Tuning a nanobody against a helix-turn-helix protein

An asparagine near the end of a helix sits in the middle of this binding site, with nanobody loops gathered around it. It belongs to the target, an HTH cro/C1-type domain-containing protein from the Terrabacteria group. All structures and binding outcomes here are computed, not measured.

Target: MSKVYLKKLGKNIRNARINNGLSQEKLAELIGKTRNYVGMVERAELNVSVKSLFDFAKVLNVEPKEFFEF

Starting nanobody: QVQLQESGGGVVGPGGSLRLACAFSGRLAGLSNLAWFRQTPGEERDFVAAIRASDGLTSYGDFVEGRFTITRDNAKNTVNLQMNFLKPEDTADYYCAALRLLSIRNQQRYWGQGTQVTVSS

Backbone model:
């Protein structure tokens, strides 16, 4: 059950990144993480923290709640 | 509608340079980014470079390795790709693209017709 929601969340993060015209590498740089970390979050291969969601939202110019609109 | 027209493609030797230009017009409000992609026959389009409309932040595909620079001229409504140190592997059709954000989960992408870049050995 939670994996399904993590996949939807990861997809919304990925879409927000693409909407901003950012590579995974550039997004990782902006939030102080590795490219692999961003890829794993987008593919729901790790349980992204709330702190990381706030960091993503800030650099992607979205409200954090938008990641949960599914 | 957004119209995109690429120019500047051609033939160069290895190590050479080309400058691609993309003129964009039409309904420009709401565009989130402008980008370049490339495609070789039988393959999917590869991301080359993008520039974020809100602040001009740039991103590049891994294979670029610092050789290309994307810039935007708002006065001329153009997006340019300066390509240096070209290699035979850079041979492809290069496409300008624009993305309009309708929602976080719904986007429209517009494409130009493409311009051919050939790097002959």
């Amino acid at each position: 059950m939670s994996k399904v929601y993590l996949k939807k969340l990861g997809k919304n993060i990925r879409n927000a990144r693409i909407n901003n015209g950012l590579s995974q590498e550039k997004l990782a740089e902006l939030i102080g993480k590795t490219r692999n970390y961003v890829g794993m979050v987008e593919r729901a291969e790790l349980n992204v923290s709330v702190k990381s969601l706030f960091d993503f939202a800030k650099v992607l110019n979205v409200e954090p709640k938008e990641f949960f609109e599914f | 509608q957004v119209q995109l027209q690429e120019s500047g493609g051609g033939v160069v030797g290895p190590g050479g340079s080309l400058r691609l230009a993309c003129a964009f017009s039409g309904r420009l409000a709401g565009l989130s980014n402008l980008a370049w992609f490339r495609q070789t026959p039988g393959e999917e389009r590869d991301f080359v470079a993008a520039i974020r409309a809100s602040d001009g932040l740039t991103s590049y595909g891994d294979f670029v390795e610092g050789r290309f620079t994307i810039t935007r001229d708002n006065a001329k409504n153009t997006v340019n790709l300066q390509m240096n140190f070209l290699k035979p592997e850079d041979t492809a059709d290069y496409y300008c693209a624009a993305l309009r954000l309708l929602s976080i989960r719904n986007q429209q992408r517009y494409w130009g017709q493409g311009t051919q870049v050939t790097v002959s050995s």

With each chain numbered sequentially, that asparagine is N19. The binder's CDR1 loop hydrogen-bonds to its backbone, and CDR3 rests against it. CDR2 lies along the neighbouring target loop, G21 to S23.

Step 1 tries L28D+S54T+S103R+R105K in the binder. L28 has no lasting contact, S54 and S103 graze target N61 and N19 respectively, and R105 touches target N12 and hydrogen-bonds to the E69 backbone. Do these changes reduce the predicted hold on the target?

Result: Yes, the predicted hold is reduced, and the starting design stays. The variant has no reliable placement, so contacts cannot show which change is responsible.

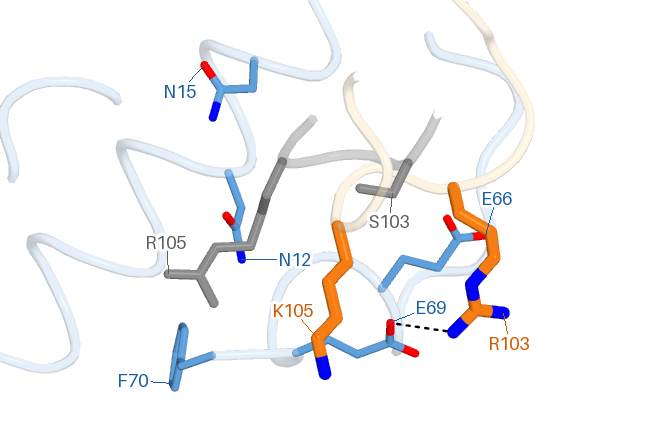
R105K and S103R near target N12, N15, E66 and E69, with old side chains gray, new ones orange and target residues blue. Throughout, dashed lines are the polar contacts of just the one model drawn; only those that persist from model to model count as bonds in the text.

Step 2 is S32L+L99R+L101F+R109H. In CDR1, S32 hydrogen-bonds to the target's N19 backbone; in CDR3, both leucines lean on N19 and R109 brushes target I18. Is this set neutral for predicted binding?

Result: No, it is predicted to be detrimental and is dropped. No dependable complex emerges, perhaps because so much changes around target N19 at once.

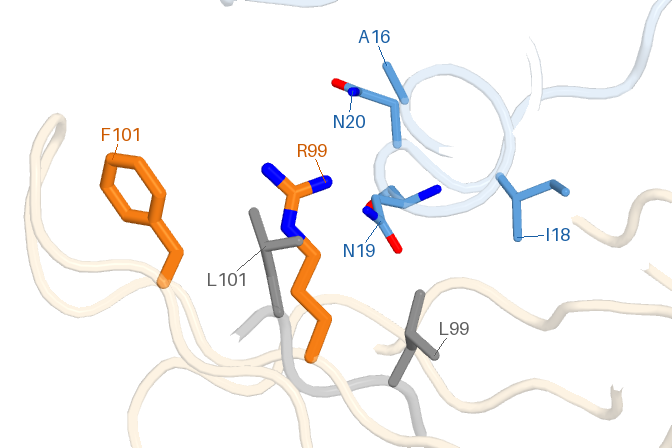
L99R and L101F beside target A16, I18, N19 and N20.

Step 3 is S32Y+L101F, placing aromatic rings where the serine bonds to the backbone of target N19 and the leucine rests against that residue. What happens to predicted affinity?

Result: Predicted affinity rises sharply, making this the best design so far. F101 lies against target A16, N19, N20 and V62, while Y32 has no lasting contact. Binder F47 gains contact with target L22 and S23, the backbone of binder Y60 bonds to S23, and binder R52 loses its bonds to target N20 and V59. The broad F101 ring plausibly covers this partly nonpolar patch better than leucine, though neither change is tested alone, and L101F was also in the unsuccessful step 2.

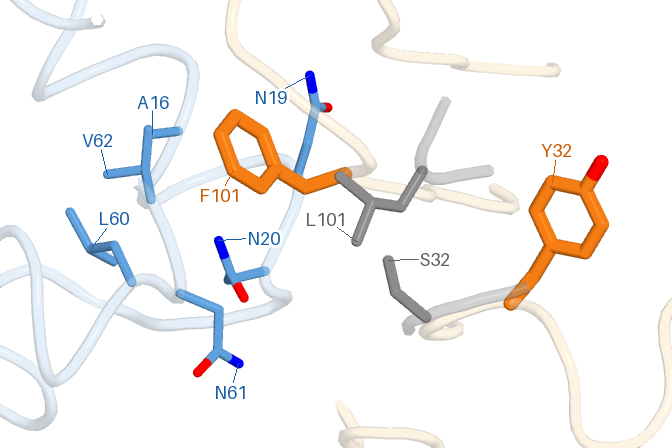
L101F and S32Y, with the two binders overlaid and target A16, N19, N20 and V62 drawn.

Step 4 adds R52L+I104L to that design. R52 in CDR2 now only skims target N20 and L22; I104 in CDR3 sits against target N12, E66 and F67, its backbone bonded to E66. Is the variant predicted to be a stronger binder or a weaker one?

Result: A much weaker one, by prediction, and it is discarded. With no credible bound arrangement, losing the arginine cannot be separated from reshaping position 104.

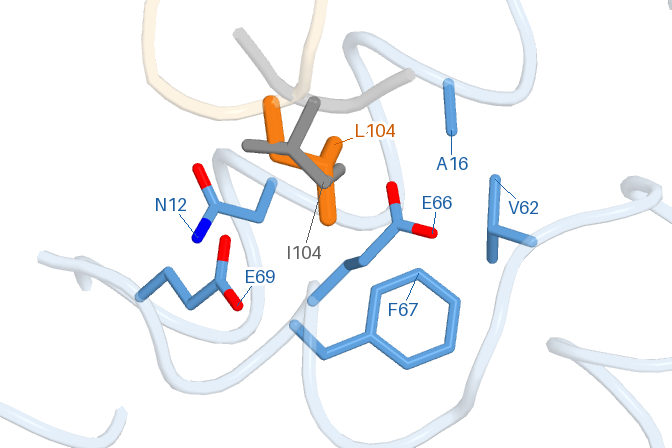
I104L among target N12, A16, V62, E66 and F67.

Step 5 tries L57G+L99E+R100N+S103D. L57 in CDR2 rests on target K26, L99 covers target I18 and N19, and R100 and S103 graze target N19 and E66 respectively. What is the expected binding outcome?

Result: Binding is expected to be severely impaired, and the complex is uncertain. Glycine removes a packing side chain, and the new acids may sit poorly beside the target's nonpolar I18 and acidic E66.

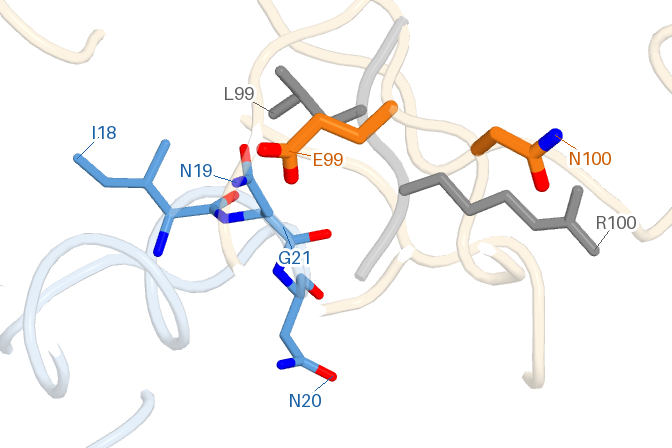
L99E and R100N, with the two binders overlaid, near target I18, N19 and N20.

Step 6 makes one CDR3 change, S103N, where the serine only just reaches target E66. Going by predicted binding, would you regret ordering it?

Result: No, it improves predicted binding and joins the best design so far. N103 still only grazes E66, and binder N33 loses its contact with target N20, so the contacts do not explain the gain.

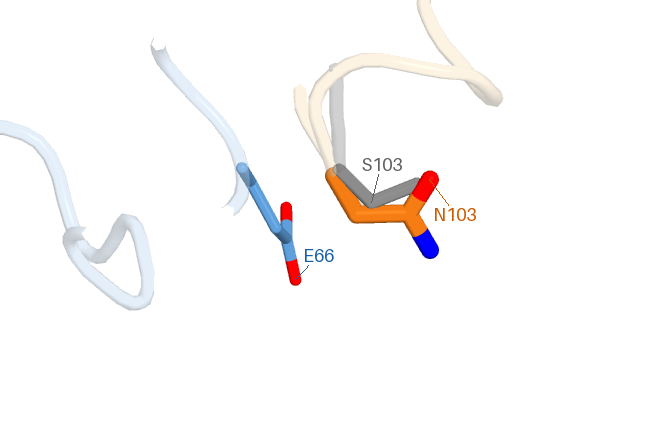
S103N beside target E66.

Step 7 is L99R+R100L+F101S+I104L, all in CDR3. L99 meets target I18 and N19, R100 skims N19, F101 covers target A16, N19, N20 and V62, and I104 touches target N12, V62, E66 and F67. Does this reduce the modelled hold?

Result: Yes, the modelled hold is greatly reduced, with no trustworthy placement. Trading the ring for serine and adding charge at 99 probably sacrifices nonpolar packing.

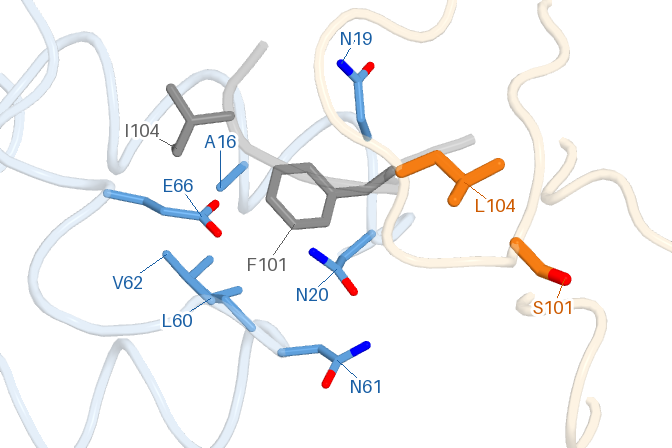
I104L and F101S, with the two binders overlaid, near target A16, N19, V62 and E66.

Step 8 tests R105K alone. At this point the arginine forms a salt bridge with target E69. Is the change neutral as far as computed binding goes?

Result: No, it is computed to be highly detrimental, leaving no convincing complex. Lysine keeps the positive charge, so arginine's longer reach and flat, multiply hydrogen-bonding tip may be what matters.

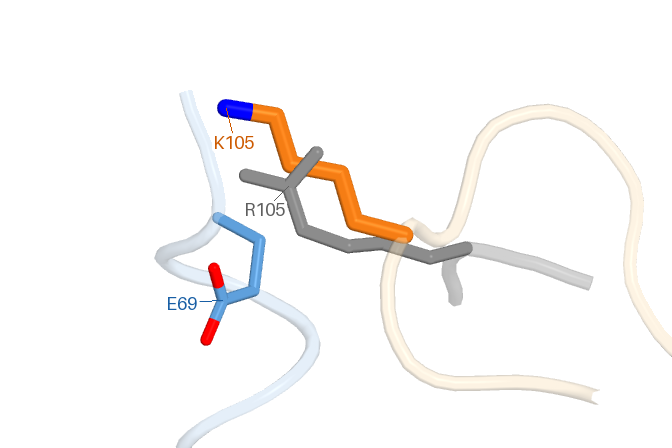
R105K beside target E69.

Step 9 tries S59G+L99H+F101L+R109M. S59 in CDR2 touches target L22 and bonds to the S23 backbone. L99 and F101 flank target N19, and R109 hydrogen-bonds to target N15 and N19. What happens to predicted affinity?

Result: Predicted affinity falls steeply, and the binder's position is unresolved. Neither glycine nor methionine can replace those side-chain hydrogen bonds, which may compound the loss of the ring at 101.

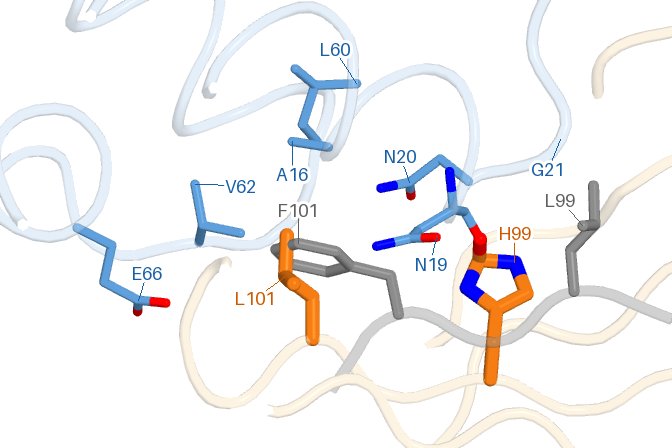
F101L and L99H near target A16, N19, G21 and V62.

Step 10 is R52Q+R100S+F101T+R109L. R52 brushes target N20 and L22, and R100 brushes target N19. F101 covers the target's A16 and V62 patch, while R109 bonds to target N15 and N19. Should we expect a stronger binder or a weaker one?

Result: A far weaker one is predicted, without a reliable structure. Lost packing at 101 and lost hydrogen bonds at 109 are plausible causes, though neither is isolated.

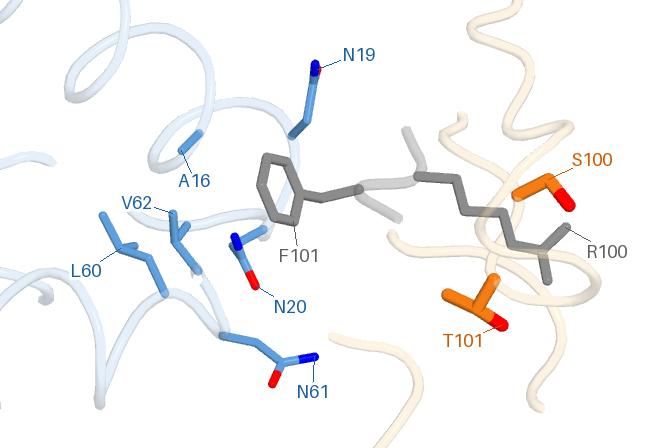
F101T and R100S, with the two binders overlaid, near target A16, N19, N20 and V62.

Step 11 tests L99F, replacing the leucine that lies against target I18 and N19. What is the expected binding outcome relative to the best design so far?

Result: Binding is expected to be heavily impaired, and no clear arrangement is found. Both side chains are nonpolar, which suggests a problem of shape: the rigid ring may be too bulky here.

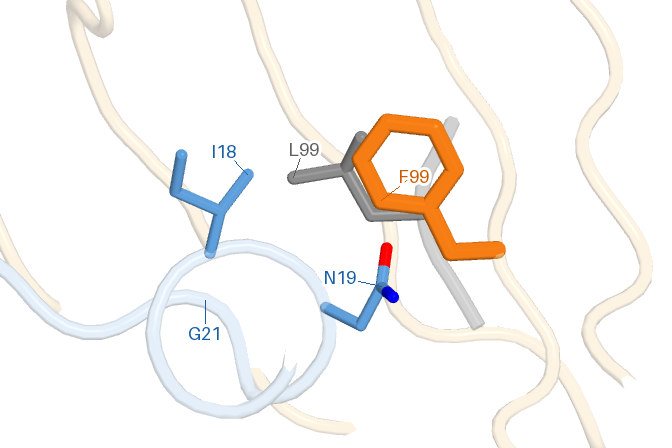
L99F beside target I18, N19 and G21.

Step 12 tries S59I+L99Y+R100Q+R105T. S59 bonds to the target's S23 backbone, L99 touches target I18 and N19, R100 skims N19, and R105 pairs with target E69. Would the binding prediction make you regret this order?

Result: Probably, since predicted binding gets much worse. The complex is uncertain, but the set removes a hydrogen-bonding hydroxyl and a paired charge, and again puts a ring at 99; any of these could contribute.

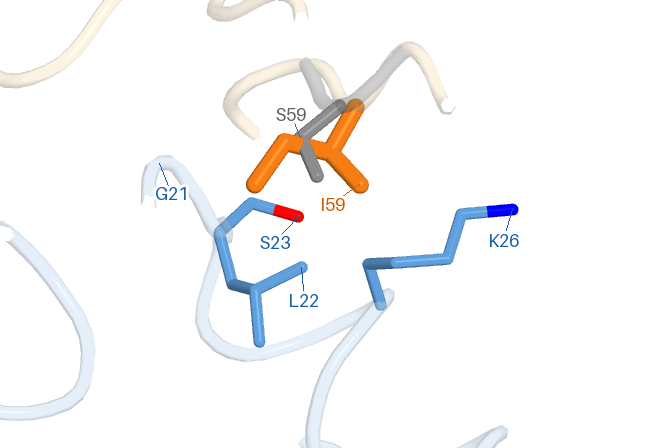
S59I, with the two binders overlaid, near target G21, L22, S23 and K26.

Step 13 is L28D+N103S+I104L+Q107L. L28 in CDR1 has no stable contact, and N103 grazes target E66. I104 touches target N12, V62, E66 and F67, while Q107 in CDR3 rests on target N15 and hydrogen-bonds to N19. Does this reduce the predicted hold?

Result: No, the predicted hold becomes firmer, and this is now the best design so far, even though it reverses step 6. D28 stays out of steady contact and S103 grazes E66. L104 keeps the isoleucine's contacts and adds target A16. L107 lies against N15 and N19, and the backbones of binder R100 and Q108 now bond to N19, while binder R109 loses contact with target I18.

Closer packing along the target helix may explain the gain, but no single change can claim it. Since L104 is accommodated here, the other changes in steps 4 and 7 become the likelier causes of those losses.

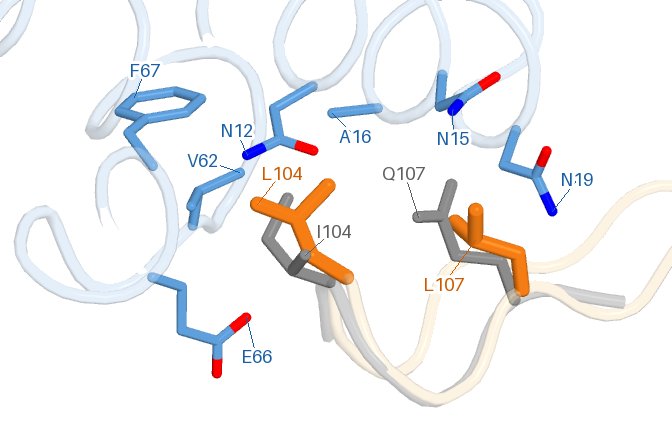
I104L and Q107L among target N12, N15, A16, N19 and V62.

Step 14 adds S59F+F101L+L107R+R109K to the new design. S59 meets target L22 and S23, F101 covers target A16, N19 and V62, and both L107 and R109 engage target N15 and N19. Is the set neutral for modelled binding?

Result: No, it is modelled as strongly detrimental, with no dependable placement. A ring at 59 may crowd the target loop while the other changes disturb the fit around N19.

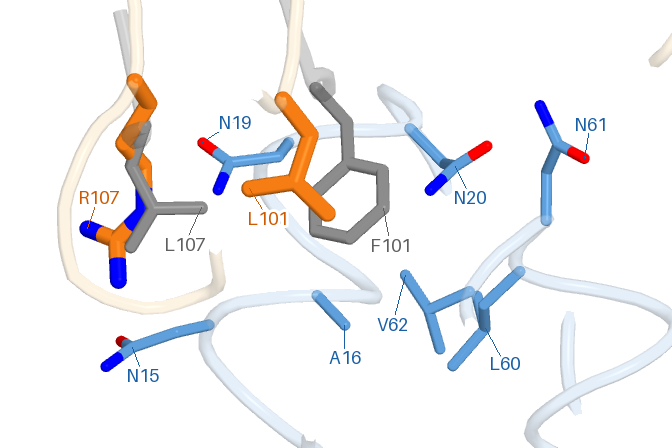
F101L and L107R near target N15, A16, N19 and V62.

Step 15 tries L57F+F101P. L57 leans on target K26, and F101 on target A16, N19 and V62. What happens to computed affinity?

Result: Computed affinity drops a long way, and no secure complex appears. Proline removes the aromatic surface and may distort CDR3, although L57F could share the blame.

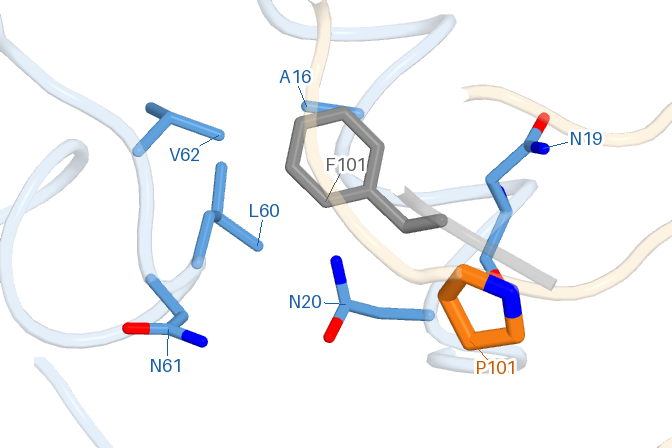
F101P beside target A16, N19, N20 and V62.

Step 16 is S59Y+F101I+L104H+L107Y. S59 bonds to the target's S23 backbone, F101 and L104 share target A16 and V62, and L107 touches target N15 and N19. Which does the prediction describe, a stronger binder or a weaker one?

Result: A much weaker one is predicted, its position in doubt. The tyrosines may be too large, while isoleucine and the more polar histidine may cover the nonpolar patch poorly.

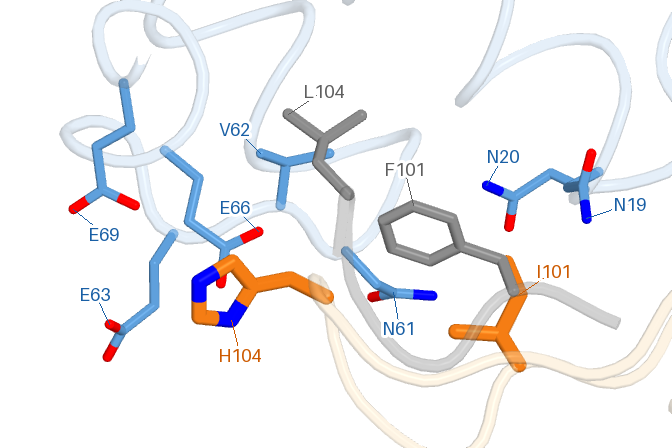
F101I and L104H, with the two binders overlaid, near target N19, V62 and E66.

Step 17 tests L107P, where the leucine rests against target N15 and N19. What is the expected binding outcome?

Result: Binding is expected to be greatly impaired, so leucine stays. P107 scarcely reaches N19, and binder L104 loses contact with target V62. Proline's short, constrained ring probably both gives up packing and shifts the surrounding loop.

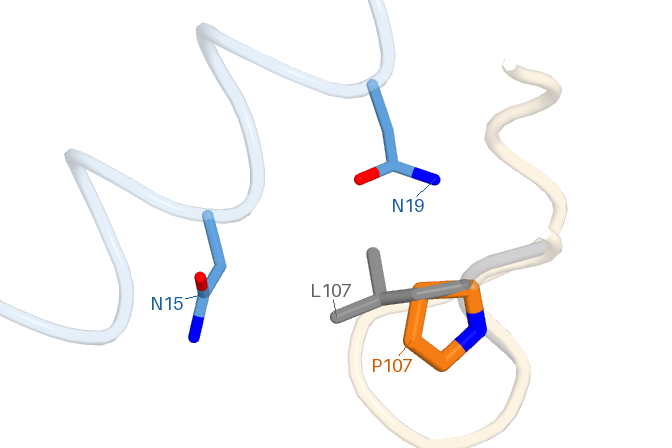
L107P beside target N15 and N19.

The best design overall comes from step 13. It carries L28D+S32Y+L101F+I104L+Q107L, has a confidently modelled interface, and is predicted to bind far better than the starting nanobody.

Final nanobody: QVQLQESGGGVVGPGGSLRLACAFSGRDAGLYNLAWFRQTPGEERDFVAAIRASDGLTSYGDFVEGRFTITRDNAKNTVNLQMNFLKPEDTADYYCAALRFLSLRNLQRYWGQGTQVTVSS

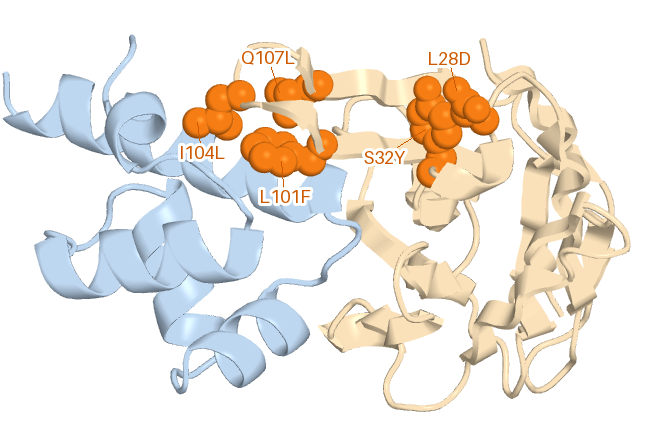
The whole final complex, with the target pale blue, the binder pale orange and side chains that differ from the start as orange spheres.

For this target, the predictions favor a CDR3 that surrounds N19 with both packing and hydrogen bonds. Binder L99, F101 and L107 supply the nonpolar surfaces, while R109 and the backbone at 100 and 108 supply polar partners. F101 and L104 also cover target A16 and V62, and R105 pairs with target E69. Outside CDR3, the favored design keeps a small, hydrogen-bonding S59 and an aromatic F47 against the target's L22 and S23, with L57 on target K26 and the acidic D62 paired with target R35.

The clearest things to avoid, each tested alone, are phenylalanine at 99, lysine at 105 and proline at 107. Every set that replaces F101, S59, L57, R52 or R109 also fares worse, although those changes always come in company. Overall, the predictions favor a precise shape at each contact, since keeping only the charge or the nonpolar character of a side chain can still cost a great deal.